A binder for this site on a bacterial nucleotidyltransferase has to suit two kinds of chemistry at once. Aromatic and aliphatic side chains, which favor being covered, lie among lysines, arginines and glutamates, which are costly to pull out of water without a partner. The surface is mostly helical, with a neighboring loop that offers both side chains and backbone groups.

The target sequence is: MKLDTSSLSNAINSLEKAINYSKEHFASHPNDGIGLEVIRAGVIQNFEFTYEICWKMIKRWLDNNYSESYTIGFSRRQIFRAGAENLLIKDFELWLTFHELRNKTSHTYDPEIAEEIYNQAENFLREAELLLSSLEARND

The starting design, a 93-residue minibinder, is: MSRQERVGEYLRTFGDDPEARAILEELARLYDRVEEVEAVLARLEAGGLESPEDKALYMYLMKRADAINERILRLHRRFRRLKRRIEAERAAA

The predicted pose of the binder on its target:
């Protein structure tokens, strides 16, 4: 059964736009502290949403490739481990870093966590694009 | 073998123990519930997840599915310990 990757593609496009807007804004307005916080919040929100879809697409691929209930009870770490073992992702440790950042965003705004996500956003975008390519290449 | 079929098999083997039966029946209910949530998630994904309303519902349902799966994991661990105890008691009898 073919995996529908359109939601991941849409999420990646939205994240890329948020990152590009942020870079353009701060190049033009380097001292806009309030704008920094607001625009970073948009990047973080896109990161959170795209992360959840990435994880879910790996889970669905595993269930389609092995059995319908294959991943029942798997933790996020186990999902990413299985994804790496099946060559859906290359850098397991980097995805664990994204997982940790995602967990830290679940409660309240923290400027230090926001800055870390912002600094990792381009790395995450590239990894999500690689995942999308891998899923599309193996979409039987 | 489906998880529902596996629960059915365990109920036939261990269902005379009241604690095992209770755990297995709750697992069956949780499996049905999580499948219902997954069906809605799949429909939202097929819609592209572009609207803010769909994104919010998706994130909420993802969190709900996680909670259900966590309960399933805990009950599975309890059942495995109970199963081993019952098997040991049956072997000693």

All structures here are computed, and so is every verdict on whether a change strengthens binding, weakens it or leaves it alone; nothing is measured. Each candidate is made from the baseline, the best design up to that point, and compared with it. Changes always refer to binder residues.

The first candidate, E38Q/D66I, ranks far lower than the starting design. In the baseline, binder E38 on helix 2 forms salt bridges with target K56 and R60, and D66 on helix 3 pairs with target R76. Glutamine and isoleucine remove both negative charges, and the complex can no longer be modelled reliably. Lost charge pairing is a likely cause, though the two changes cannot be separated.

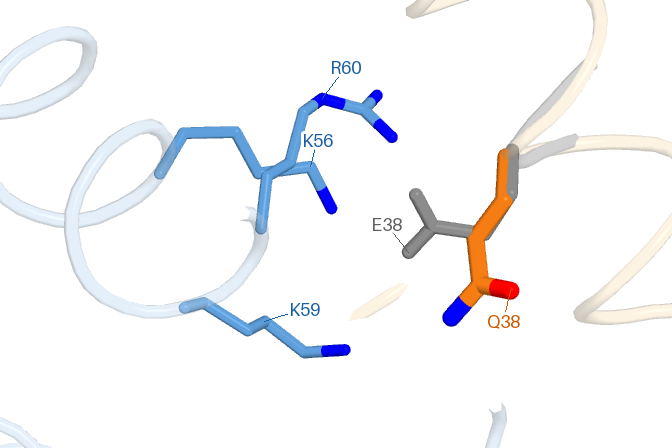
E38Q near target K56, K59 and R60, overlaid on the earlier design's pose, with the old side chain gray, the new one orange and target residues blue. Only one of the repeated predictions is pictured each time, with dashes for its possible hydrogen bonds; the text counts only contacts that most of the models share.

R33K/D66E/N69M ranks higher and becomes the baseline. On helix 3, the longer E66 keeps the salt bridge to target R76 and also rests against target W55. M69 reaches I72 in the target loop, where asparagine had no stable contact. Position 33 on helix 2 makes no lasting contact with either side chain. The added nonpolar contact plausibly helps, but the gain belongs to the set.

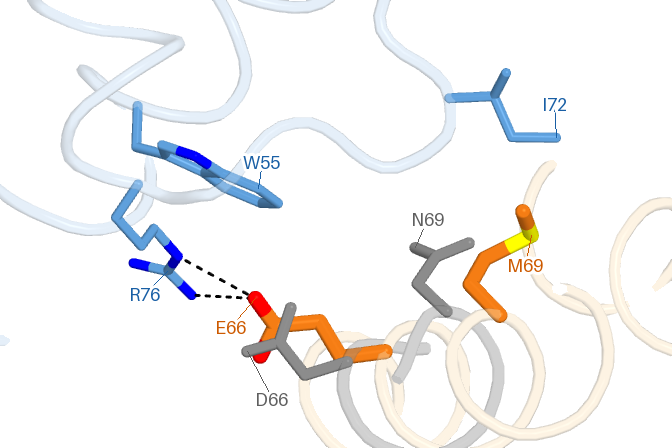
D66E and N69M with target W55, I72 and R76.

With E38Q/L49W, the design ranks far lower. Binder L49, in the loop between helices 2 and 3, normally lies against target S7 and F49, and tryptophan may be too bulky there. The charge that pairs with target K56 and R60 is also gone. No dependable binding mode emerges to show which matters more.

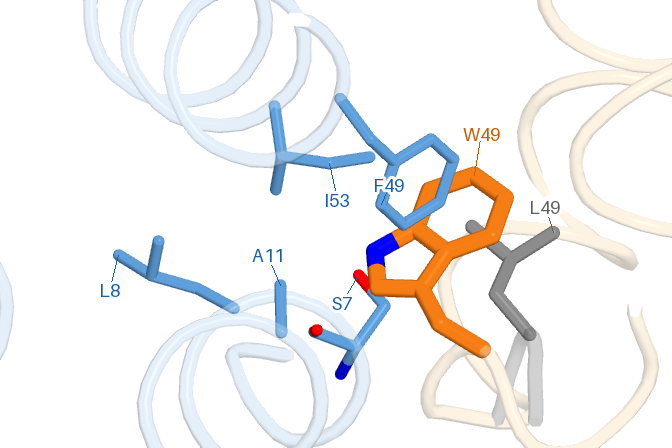
L49W overlaid on the earlier design's pose, near target S7, A11, F49 and I53.

The single change Y58L ranks far lower. Binder Y58 on helix 3 sits against target I53 in the baseline, and with leucine the prediction fails to settle on a complex. Hydrophobic character alone is evidently insufficient. The ring's reach and flat face, or perhaps its hydroxyl, may be needed here.

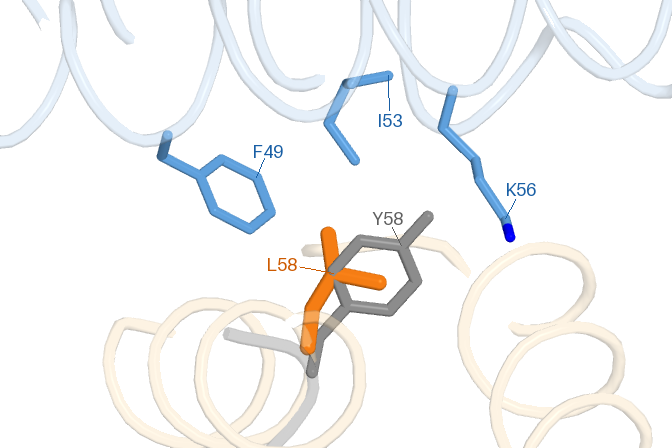
Y58L overlaid on the earlier design's pose, with target F49, I53 and K56.

E66D/M69N, which restores two starting residues, ranks lower. D66 still pairs with target R76 but loses touch with W55, and N69 does not replace methionine's contact with target I72. Since K33 is still present, the earlier gain probably comes from position 66, position 69 or both.

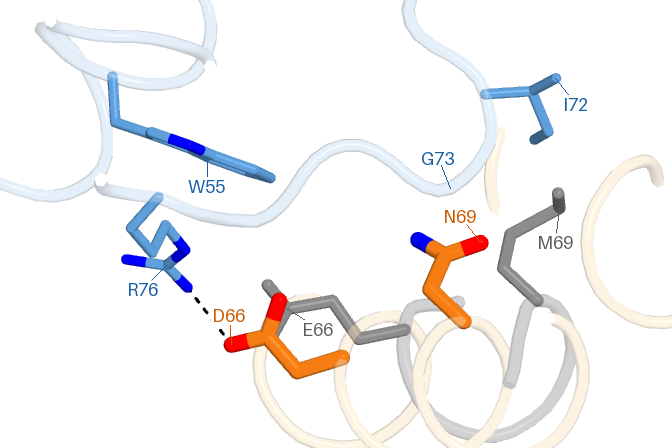
E66D and M69N with target W55, I72, G73 and R76.

The candidate L41W/E50K/E66I ranks far lower. Binder L41 on helix 2 only grazes target K56 and R60, loop residue E50 lies against target N10, and E66 meets target W55 and R76. The changes add bulk, reverse one charge and remove another. Any of these could disrupt the fit, and the predicted complex is too uncertain to tell.

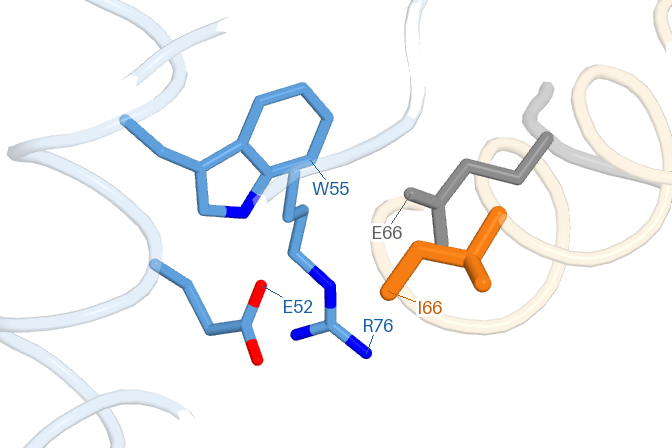
E66I with target E52, W55 and R76.

K55R/I68V ranks higher and is carried forward. Both changes are on helix 3. R55 keeps lysine's contact with target F49 and adds a hydrogen bond to target S14, a job suited to its longer reach and broad guanidinium group. Neither residue at 68 touches the target consistently, so arginine is the likelier contributor, although it is not tested alone.

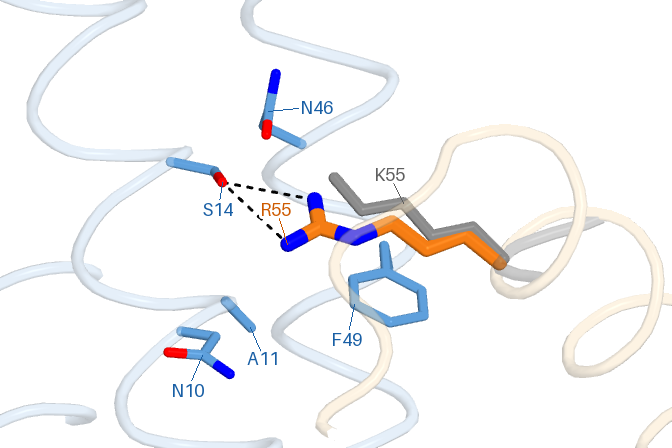
K55R with target N10, A11, S14, N46 and F49.

Y31H/E38N/R55K ranks far lower. In the baseline, Y31 on helix 2 covers target I72, E38 pairs with target K56 and R60, and R55 bonds to target S14. The replacements are all smaller, and no trustworthy placement is found. Earlier designs dock with K55, which points toward the other two changes.

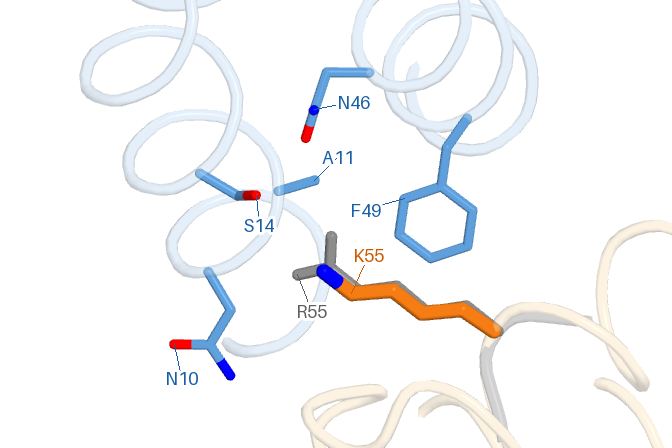
R55K with target N10, A11, S14, N46 and F49.

On its own, E38R ranks far lower. It puts a positive side chain where glutamate bridged target K56 and R60, and the model loses any clear binding mode. Attraction has presumably turned into repulsion. This isolates position 38 as sensitive, though a charge reversal is a harsher test than a neutral replacement.

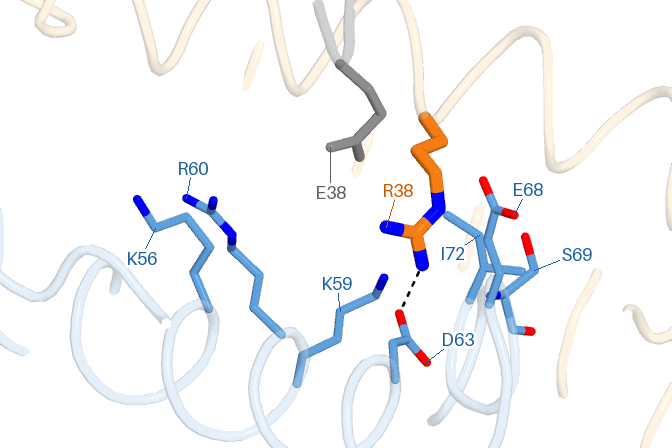
E38R with target residues including K56, K59 and R60.

R3K ranks about level with the baseline, which keeps R3. On helix 1, lysine retains arginine's contact with target I72 and also touches target S69. Either long, positive side chain seems able to lie along this loop, and the extra contact brings no clear benefit.

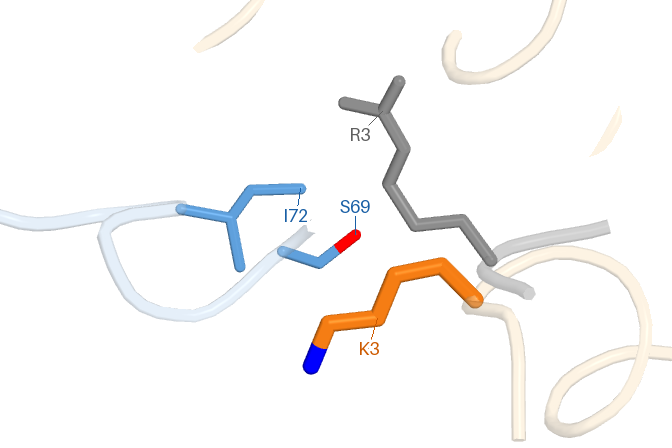
R3K with target S69 and I72.

For E38S/A46E/L73F, the result is a far lower rank, with no credible docked structure. Serine cannot make the salt bridges that E38 forms with target K56 and R60. A46 on helix 2 just brushes target D4, so glutamate could bring like charges together. L73 on helix 3 lies against target G73, where a ring might crowd the backbone. These remain separate possibilities.

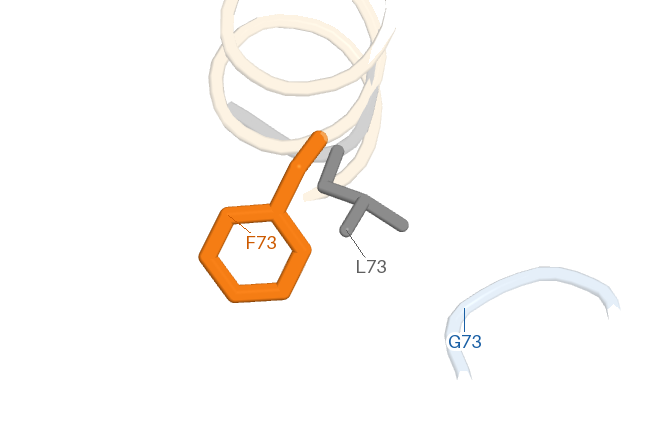
L73F overlaid on the earlier design's pose, beside target G73.

E50Q/M59T ranks far lower. Binder E50 normally contacts target N10, and M59 on helix 3 stretches across target F49 and E52. Threonine is short, polar and branched near the backbone, so it may both uncover that surface and weaken the helix. It is the more drastic change, but with the docking unresolved, E50Q cannot be cleared.

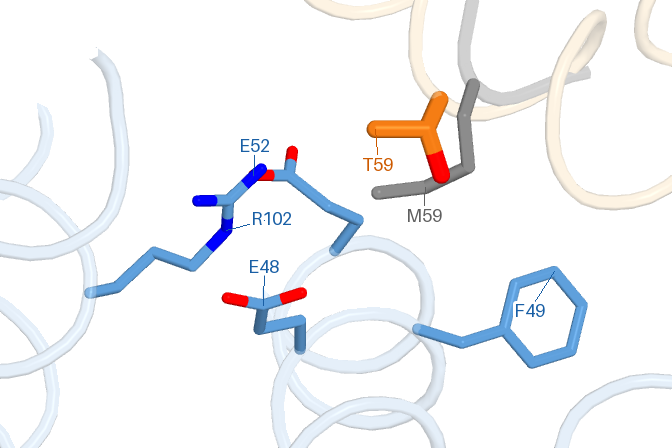
M59T with target E48, F49, E52 and R102.

The combination Y31K/A42K/R55A ranks lower. K31 gives up tyrosine's contact with target I72, and A55 still touches target F49 but cannot bond to S14. On helix 2, A42 only skimmed target R60, whereas K42 lies against it and brings a like charge close. Elsewhere, binder L73 leaves target G73, while binder L49 and M62 gain contacts with target I53 and E52, and binder E50 hydrogen-bonds to target N10. Those gains apparently do not cover the losses.

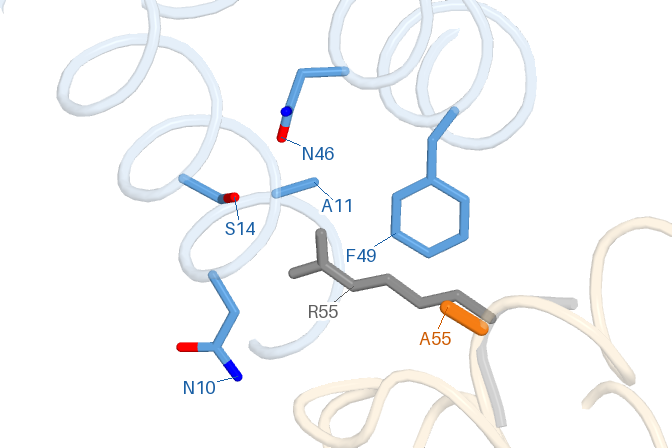
R55A with target N10, A11, S14, N46 and F49.

E38Q/E45I/E50K ranks far lower and yields no reliable complex. Binder E45 on helix 2 normally rests on target M57 and shares target R60 with E38. Both acids facing that arginine are now neutral, and the residue beside target N10 turns positive. A poor charge match with this basic patch is a reasonable explanation.

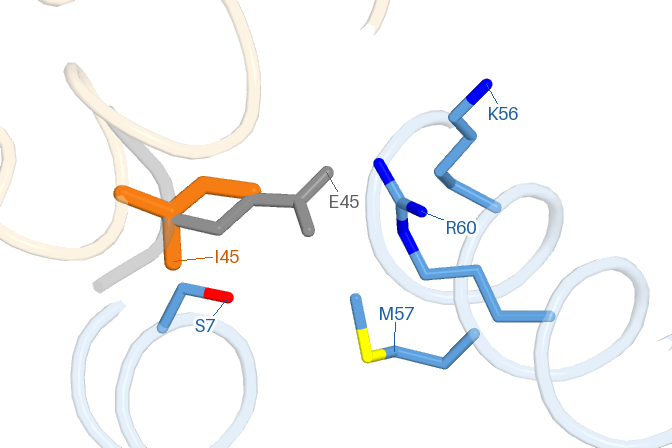
E45I overlaid on the earlier design's pose, with target S7, K56, M57 and R60.

A42K/M69N ranks higher, giving a new baseline. N69 trades methionine's contact with target I72 for hydrogen bonds to the backbone of target G73 and F74, and sits against G73. K42 again lies along target R60 despite their like charges. Elsewhere, binder R3 bonds to the backbone of target S69, binder V34 meets target I72, and binder M62 meets target E52.

Each of these changes also appears in a candidate that ranks lower, so context seems to matter. N69 made no such bonds in the earlier designs that carried D66 and K55, and a small shift in docking may now bring the loop within its reach.

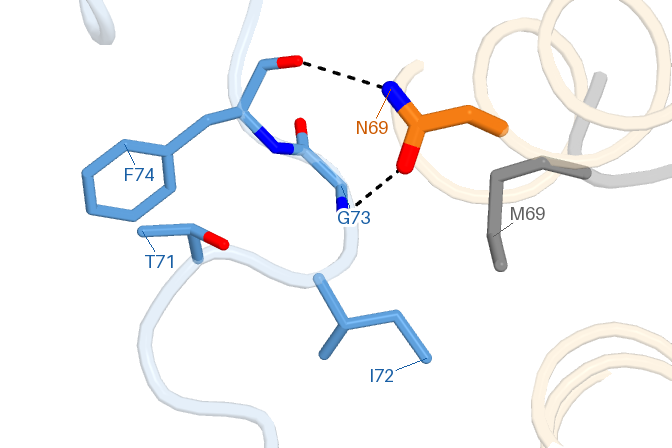
M69N with target T71, I72, G73 and F74.

Y31W/E45W/L73Q ranks far lower. In the baseline, binder Y31 contacts target I72, E45 lies on target M57 and forms a salt bridge with R60, and L73 rests against target G73 and S75. The candidate adds two bulky rings, removes an acid and makes a nonpolar contact polar. Its placement is too doubtful to single out a cause.

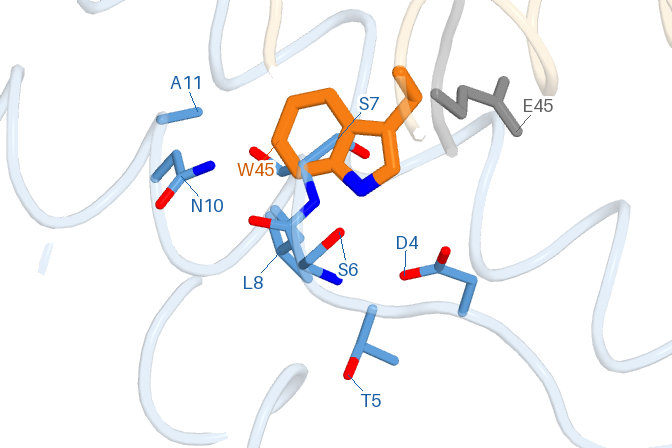
E45W overlaid on the earlier design's pose, with target residues including D4, S6, S7 and N10.

V34S alone ranks higher and is kept. Valine on helix 2 lay against target I72, while serine hardly reaches it. The contacts do not explain the gain, though a smaller side chain might let neighboring residues settle better around the target loop.

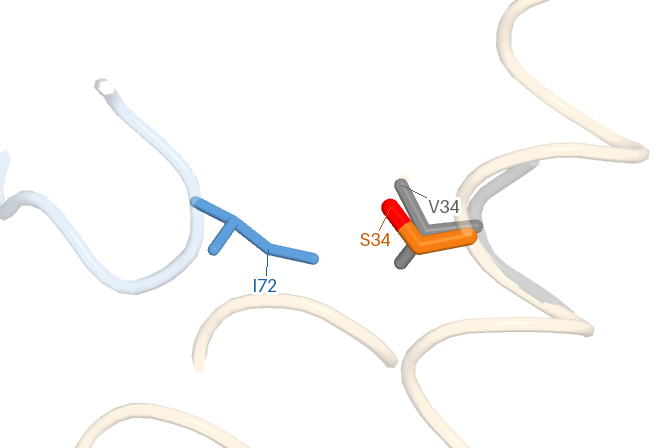
V34S beside target I72.

L41Q/E66R/I72G ranks far lower. Q41 gains a hydrogen bond to target K56, which leucine only grazed. R66 finds a salt bridge with target E52 but now puts a positive charge beside R76, the partner of the old glutamate. Glycine at binder position 72 on helix 3 loses the contacts with target I72 and G73 and may loosen the helix. Binder R3 also loses a backbone bond to target Y70, Y31 leaves target I72, and K42 moves away from the charge of target R60. The new polar bonds seem a poor exchange for the weakened hold on the loop.

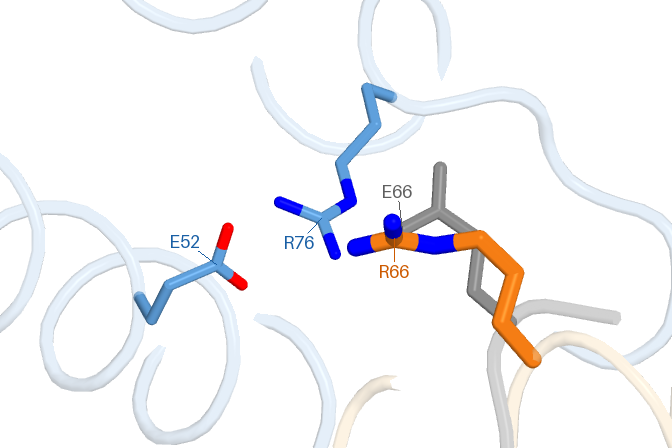
E66R with target E52 and R76.

The best design overall is the V34S candidate, which differs from the start by R33K/V34S/A42K/K55R/D66E/I68V. It ranks far higher than the starting design, and its interface is predicted with confidence.

Its sequence is: MSRQERVGEYLRTFGDDPEARAILEELARLYDKSEEVEAVLKRLEAGGLESPEDRALYMYLMKRAEAVNERILRLHRRFRRLKRRIEAERAAA

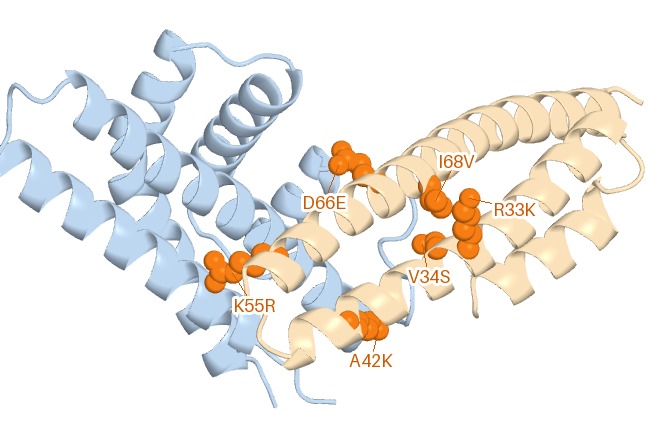
The whole final complex, with the target pale blue, the binder pale orange and side chains that differ from the start shown as orange spheres.

The predictions favor a binder that meets the target's basic residues with acids: E38 for K56 and R60, E45 for R60, and E66 for R76. Every candidate that replaces E38 ranks far lower, as does every one that removes the acid at 45 or 66, although only E38R is tested alone. Like charges are not always ruled out, since the best design has K42 near target R60 and E35 near target E68.

Across the target's helices, the predictions favor large side chains with nonpolar surface. Binder Y58 covers target I53, L49 and M59 lie on target F49, and M62 lies against target E52, W55 and K56. Arginine at binder 55 combines contact with target F49 and a hydrogen bond to S14. Along the target loop from I72 to F74, the favored arrangement is nonpolar contact from binder Y31, I72 and L73, backbone hydrogen bonds from N69, a small serine at 34, and arginine or lysine at 3.

The clearest things to avoid are a positive charge at binder 38 and leucine in place of Y58. On weaker evidence from combined changes, the predictions also disfavor neutralizing the interface acids, shortening binder M59 or I72, and adding tryptophan at 31, 41, 45 or 49.